The target is DNA-directed RNA polymerase subunit Rpo5 from an unclassified Pyrobaculum, possibly a single domain of it.

Target sequence: MCLGVSRVSLGVKEAVVIPREEAKELLRRLRLRPWQLPWIRSSDPLAQAVGAKPGDVLKIVRESPTAGEFVTYRLVVPG

Starting antibody Fv, numbered sequentially along each chain: VH: QVQLQESGPGLVQPSQSLSITCTVSGFSLTSSFIHWVRQSPGKGLEWLGVISFSGDTDYNAAFISRLSISKDNSKSQVFFKMNSLQTNDTAIYFCVRPSPDGLDVRYWGQGTLVTVSA VL: DVLMTQTPLSLPVSLGDQASISCRSSQTLLRIDGHNYLEWYLQKPGQSPKLLIYKASNRLSGVPDRFSGSGSGTDFTLKISRVEAADLGVYYCFQSYSDPYTFGGGTKLEIK

All structures here are computed, so every effect on binding is a prediction rather than a measurement.

## Round 1: heavy-chain position 31

The heavy-chain S31->A variant is predicted to engage the target about as strongly as the starting design, which remains the running best. In CDR-H1, S31 hydrogen-bonds through its backbone to target R41, whereas alanine only grazes target R41 and P78. Heavy-chain R97 also stops sitting close to the like-charged R41, so a lost bond and an eased repulsion may cancel.

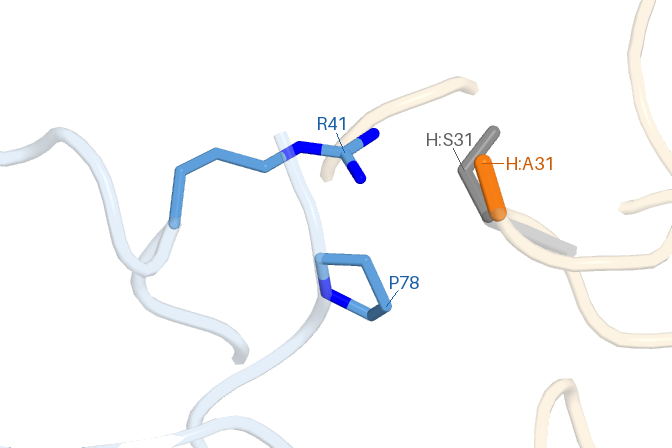
Heavy-chain S31->A beside target R41 and P78, with the old side chain gray, the new one orange and target residues blue. Dashes in these pictures mark polar contacts in a single prediction; a bond that most other predictions lack is treated as absent in the text.

## Round 2: heavy-chain position 99

Heavy-chain S99->T gives a binder predicted to hold the target more loosely, and the edit is dropped. Either residue only brushes target W39 from CDR-H3. Elsewhere, heavy-chain F53 gains contact with target G55, but heavy-chain L103 leaves target P38, and hydrogen bonds vanish from heavy-chain D58 to target W35 and from light-chain R31 to target Q36. Threonine's branched side chain may shift the loop and disturb its surroundings.

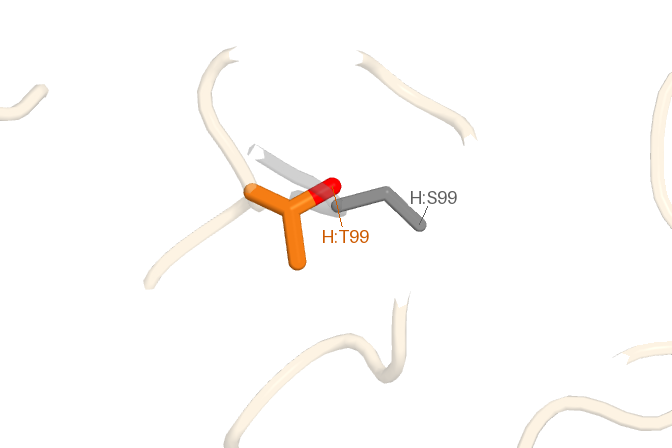
Heavy-chain S99->T, with no target residue near enough to be drawn.

## Round 3: light-chain position 97

With light-chain Y97->A, the modelled complex seems more tightly bound, and this becomes the running best. The CDR-L3 tyrosine makes only slight contact with target L32, and alanine is similarly marginal near target Q36. Light-chain R31 now rests against Q36, while heavy-chain D58 loses packing with target R33, and heavy-chain L103 with target Q36 and L37. Removing a bulky ring may let neighbors settle, but the contacts do not clearly explain the gain.

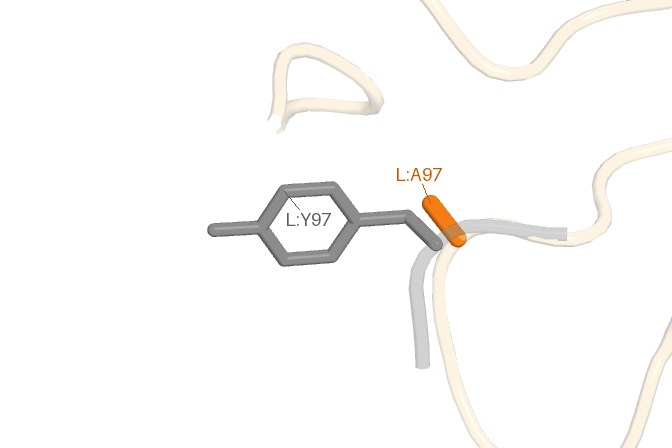
Light-chain Y97->A, with no target residue within drawing range.

## Round 4: heavy-chain positions 58 and 100

With heavy-chain D58->A and P100->D, the binder is expected to bind more tightly, and both edits carry forward. In CDR-H2, D58 forms a salt bridge with target R33 and a hydrogen bond with target W35. Alanine gives up both but still lies against W35. In CDR-H3, an aspartate that pairs with target R41 replaces a proline that only skims target W39 and R41.

An acid plausibly suits this spot, since the binder's own heavy-chain R97 puts positive charge near R41. Neither edit is tested alone, however, so the credit cannot be divided.

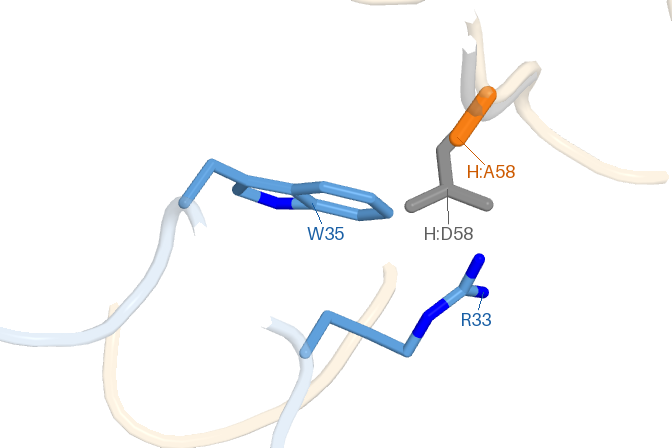
Heavy-chain D58->A beside target R33 and W35.

## Round 5: heavy-chain positions 30 and 32

For heavy-chain T30->S with S32->D, the prediction is worse binding, so neither is kept. Position 30 remains at the fringe of target P78. At position 32, serine scarcely meets target W39, while aspartate presses against it and forms a salt bridge with target R41.

Across the interface, though, hydrogen bonds are lost from the light-chain A97 backbone to target Q36 and from light-chain Y101 to the backbone of target W35. The new ion pair may come at the expense of the overall fit, although either edit could be responsible.

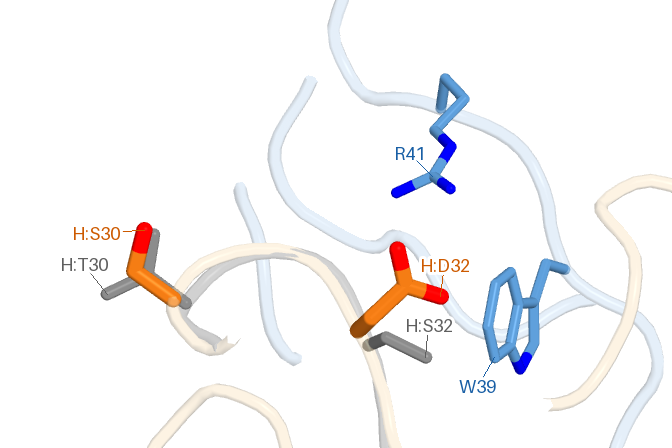
Heavy-chain S32->D and T30->S, shown with target W39 and R41.

## Round 6: heavy-chain position 33

If heavy-chain F33->H is introduced, binding is predicted to improve, and this variant becomes the running best. The CDR-H1 phenylalanine lies against target W35, W39 and L75. Histidine keeps both tryptophan contacts and adds a hydrogen bond to W39, while heavy-chain F53 picks up L75. Heavy-chain S31 also gains a hydrogen bond to the backbone of target P78.

There are losses too, including the backbone bond between heavy-chain D101 and target W39. The likely advantage is that histidine offers both a flat ring for packing and nitrogens for hydrogen bonding.

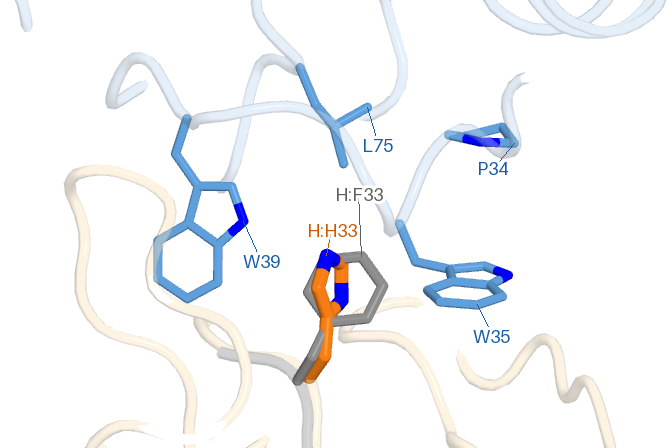
Heavy-chain F33->H among target P34, W35, W39 and L75.

## Round 7: light-chain position 32

The light-chain I32->Y variant is predicted to engage the target more strongly than the running best, and takes its place. Isoleucine in CDR-L1 has no lasting contact with the target. Tyrosine reaches a patch made of target L30, L32, T72 and Y73, and hydrogen-bonds to the backbone of Y73. Its ring appears well suited to covering this largely nonpolar surface, with the hydroxyl anchoring it to a strand.

The backbone bond from heavy-chain D101 to target W39 returns, and the light-chain S96 backbone bonds to target Q36. The salt bridge between heavy-chain D100 and target R41 is lost, apparently an affordable price.

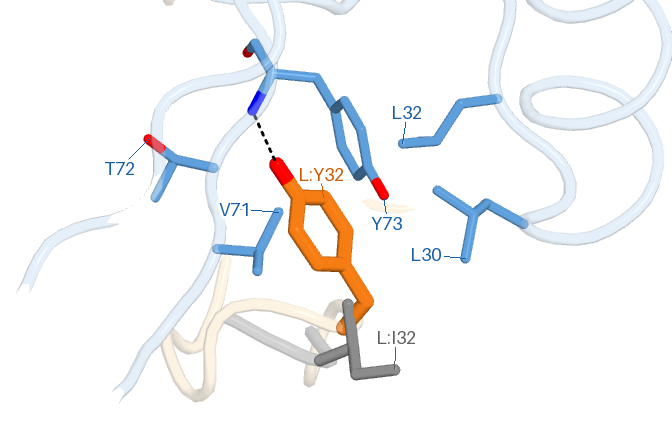
Light-chain I32->Y beside target L30, L32, V71, T72 and Y73.

## Round 8: light-chain position 32

Light-chain Y32->L yields a binder predicted to grip the target more loosely, so tyrosine stays. Leucine only grazes target L30 and V71, giving up the broad packing and the bond to target Y73. Light-chain S96 also loses its bond to target Q36, though heavy-chain D100 regains its salt bridge with target R41. Hydrophobicity alone seems insufficient without tyrosine's reach and shape.

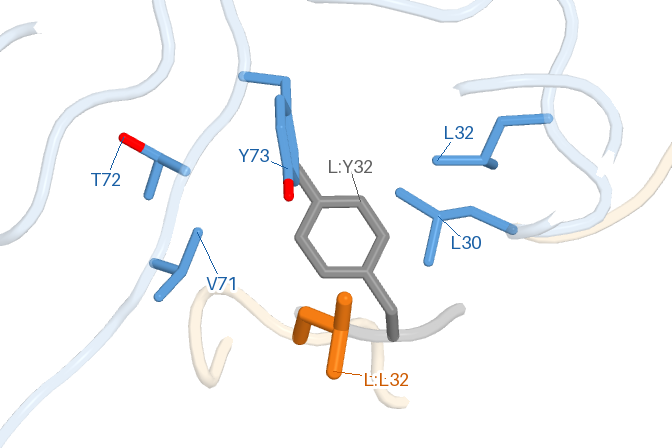
Light-chain Y32->L near target L30, L32, V71, T72 and Y73.

## Round 9: heavy-chain position 33

With heavy-chain H33->D, the computed complex seems more loosely bound, and histidine is retained. Aspartate still touches target W39, but loses the hydrogen bond to it and the packing with target W35. Heavy-chain F53 also comes away from target P54. Taken with round 6, this suggests that polarity helps here when carried on a ring. A short, charged group covers less tryptophan surface and is costly to shield from water.

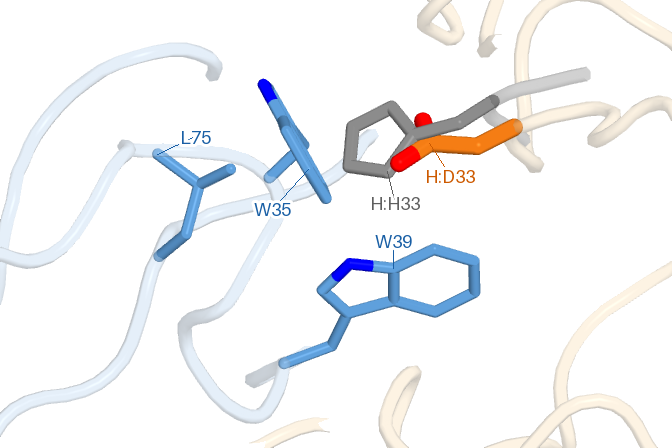
Heavy-chain H33->D with target W35, W39 and L75.

## Round 10: heavy-chain position 53 and light-chain position 31

With heavy-chain F53->Y and light-chain R31->L, the binder is expected to bind less tightly, and both are discarded. In CDR-H2, F53 covers target P54, L75, V77 and P78. Tyrosine adds a hydrogen bond to the backbone of target G55 but keeps only V77 and P78 from that patch.

In CDR-L1, R31 lies along target L32 and Q36 and bonds to the Q36 backbone. Leucine, whose side chain cannot hydrogen-bond, merely brushes target L32. Both edits surrender contacts, so either may contribute to the decline.

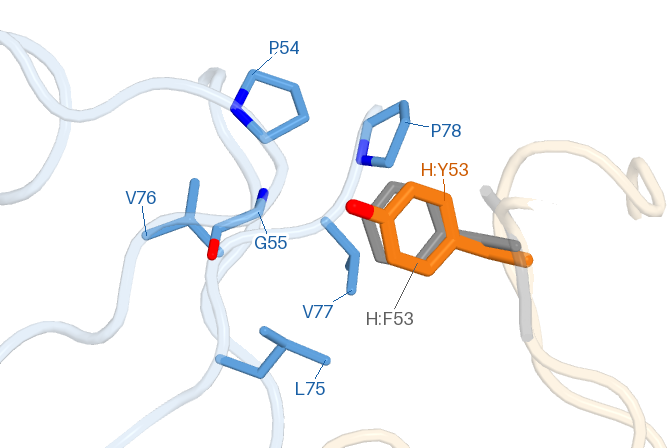
Heavy-chain F53->Y beside target P54, G55, L75, V76, V77 and P78.

## Round 11: light-chain position 32

The forecast for light-chain Y32->S is worse binding, leaving the running best unchanged. Serine retains a hydroxyl but is probably too short to deliver it to the backbone of target Y73, and it makes only faint contact with target V71. Light-chain D33 picks up target T72, but light-chain R31 loses packing with target Q36, and light-chain D99 with target R33.

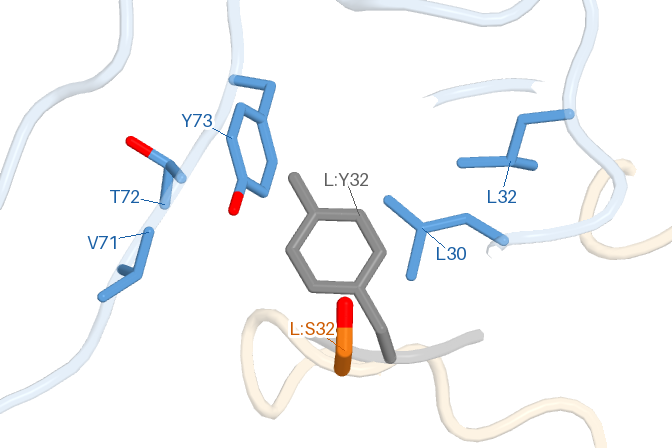
Light-chain Y32->S near target L30, L32, V71, T72 and Y73.

## Round 12: heavy-chain positions 31 and 53

If heavy-chain S31->L and F53->I are introduced, binding is predicted to weaken, so the pair is not kept. Leucine preserves the backbone bond to target R41 but exchanges serine's hydrogen bond to target P78 for nonpolar contact. Isoleucine keeps target V77 and P78 and reaches W39, yet lets go of P54 and L75.

As in round 10, replacing F53 uncovers those same target residues. This hints that phenylalanine fits the patch well, although it is never changed alone.

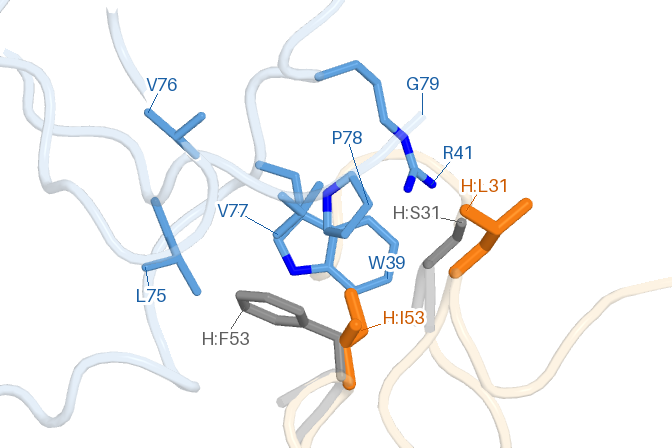
Heavy-chain F53->I and S31->L with target W39, R41, L75, V76, V77, P78 and G79.

## Round 13: light-chain position 32

The light-chain Y32->N variant is predicted to engage the target less strongly than the running best, and is set aside. Asparagine can form hydrogen bonds, but here it only skims target L30 and V71 and makes none to target Y73. Heavy-chain D100 again pairs with target R41, while heavy-chain D101 loses its backbone bond to target W39. A small polar group seems unable to stand in for the ring.

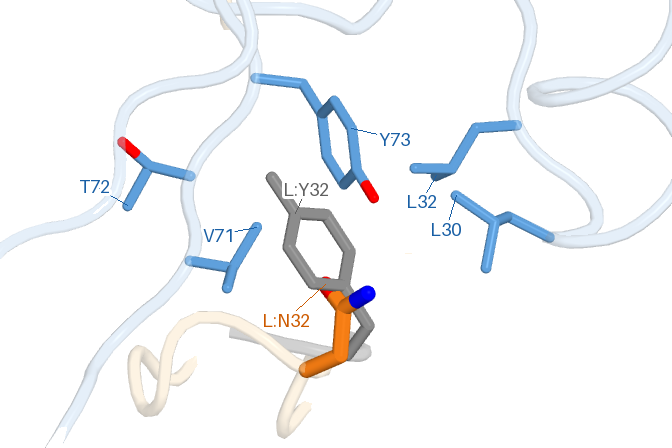
Light-chain Y32->N near target L30, L32, V71, T72 and Y73.

## Round 14: heavy-chain position 32

Heavy-chain S32->R gives a binder predicted to hold the target far more loosely, so serine remains. Serine sits lightly beside target W39 and V77. Arginine presses on W39 and brings its positive charge close to target R41. Hydrogen bonds from heavy-chain S31 to R41 and from heavy-chain H33 to W39 both disappear.

Charge repulsion probably contributes. Since the aspartate-containing variant in round 5 also falls short, this position may have little tolerance for larger, charged side chains of either sign.

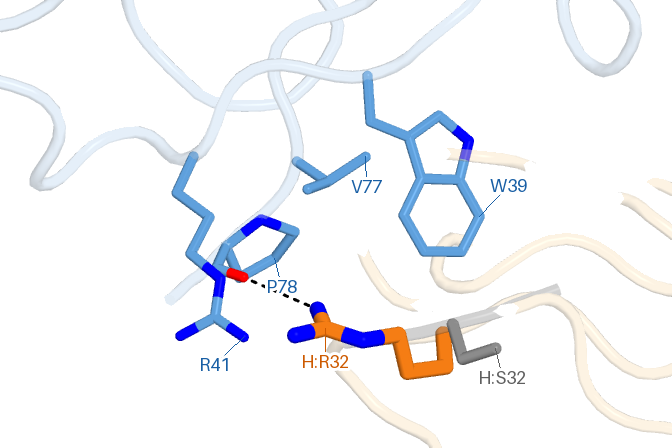
Heavy-chain S32->R beside target W39, R41, V77 and P78.

## Round 15: heavy-chain position 31 and light-chain position 32

With heavy-chain S31->E and light-chain Y32->S, the modelled complex seems much more loosely bound, and neither edit carries forward. Glutamate keeps the backbone bond to target R41 but forms no salt bridge with it, and it rests on target P78 instead of hydrogen-bonding there. The light-chain serine makes no persistent contact, abandoning the patch around target Y73.

The drop exceeds that of Y32->S alone in round 11. This suggests glutamate adds a cost, perhaps by placing an unpaired charge against proline.

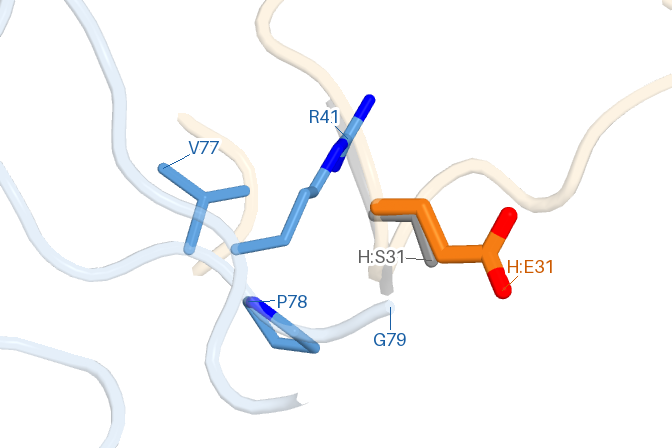
Heavy-chain S31->E beside target R41, V77, P78 and G79.

## Round 16: light-chain position 32

With light-chain Y32->F, the binder is expected to bind less tightly, and tyrosine is kept. Phenylalanine still covers target L30, L32 and Y73, but loses T72 and the hydrogen bond to the Y73 backbone. Light-chain S96 loses its bond to target Q36, and the return of the salt bridge from heavy-chain D100 to target R41 does not compensate. The two side chains differ only by a hydroxyl, so that group appears to matter alongside the ring.

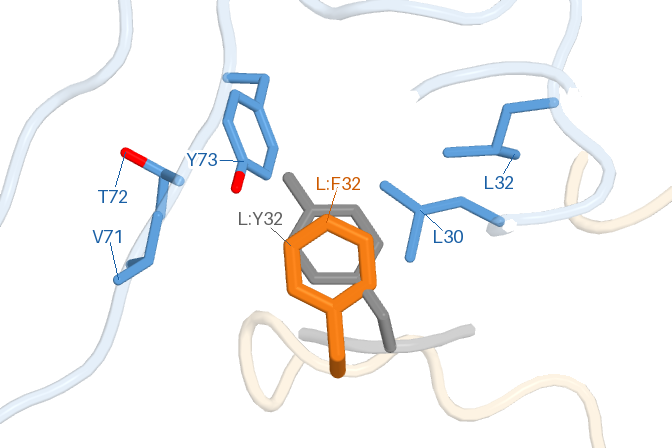
Light-chain Y32->F beside target L30, L32, V71, T72 and Y73.

## The final design and what the predictions favor

The best design overall is the one from round 7, carrying heavy-chain F33->H, D58->A and P100->D with light-chain I32->Y and Y97->A. It is predicted to bind far better than the starting design, and its interface is modelled with confidence.

Final sequence: VH: QVQLQESGPGLVQPSQSLSITCTVSGFSLTSSHIHWVRQSPGKGLEWLGVISFSGDTAYNAAFISRLSISKDNSKSQVFFKMNSLQTNDTAIYFCVRPSDDGLDVRYWGQGTLVTVSA VL: DVLMTQTPLSLPVSLGDQASISCRSSQTLLRYDGHNYLEWYLQKPGQSPKLLIYKASNRLSGVPDRFSGSGSGTDFTLKISRVEAADLGVYYCFQSASDPYTFGGGTKLEIK

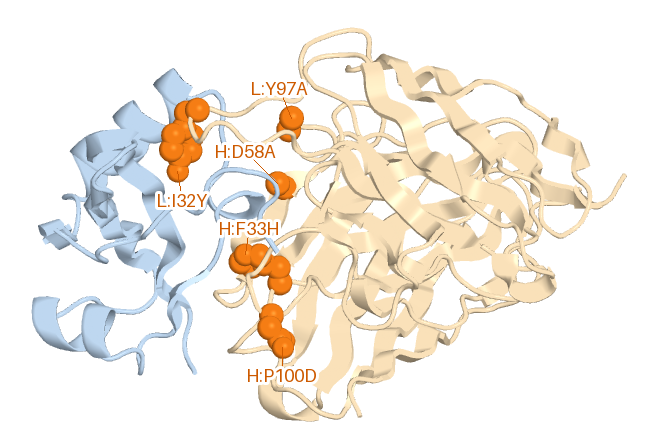
The whole final complex, with the target pale blue, the binder pale orange and side chains that differ from the start as orange spheres.

The predictions favor a binder built around the target's tryptophans W35 and W39. Heavy-chain H35, W47, V50 and A58 and light-chain D99 and Y101 surround W35, while heavy-chain P98 and the D101 backbone meet W39. Heavy-chain position 33 touches both and does best as histidine, a ring that can also hydrogen-bond.

Aromatic side chains suit the two flanking patches. Light-chain position 32 favors tyrosine, for packing on target L30, L32, T72 and Y73 and bonding to the Y73 backbone. Heavy-chain F53 appears worth keeping against target P54, L75, V77 and P78. Among the polar contacts, the favored design retains light-chain R31 and S96 at target Q36, and the salt bridge from light-chain D99 to target R33.

Small residues are favored at heavy-chain positions 31 and 32, with serine at heavy-chain 99 and alanine at light-chain 97. The predictions argue against new positive charge beside target R41, against aspartate at heavy-chain 33, and against giving up the ring or hydroxyl of light-chain Y32. A salt bridge to target R41 is no guarantee of improvement: the best design lacks one, and several variants predicted to be weaker have one.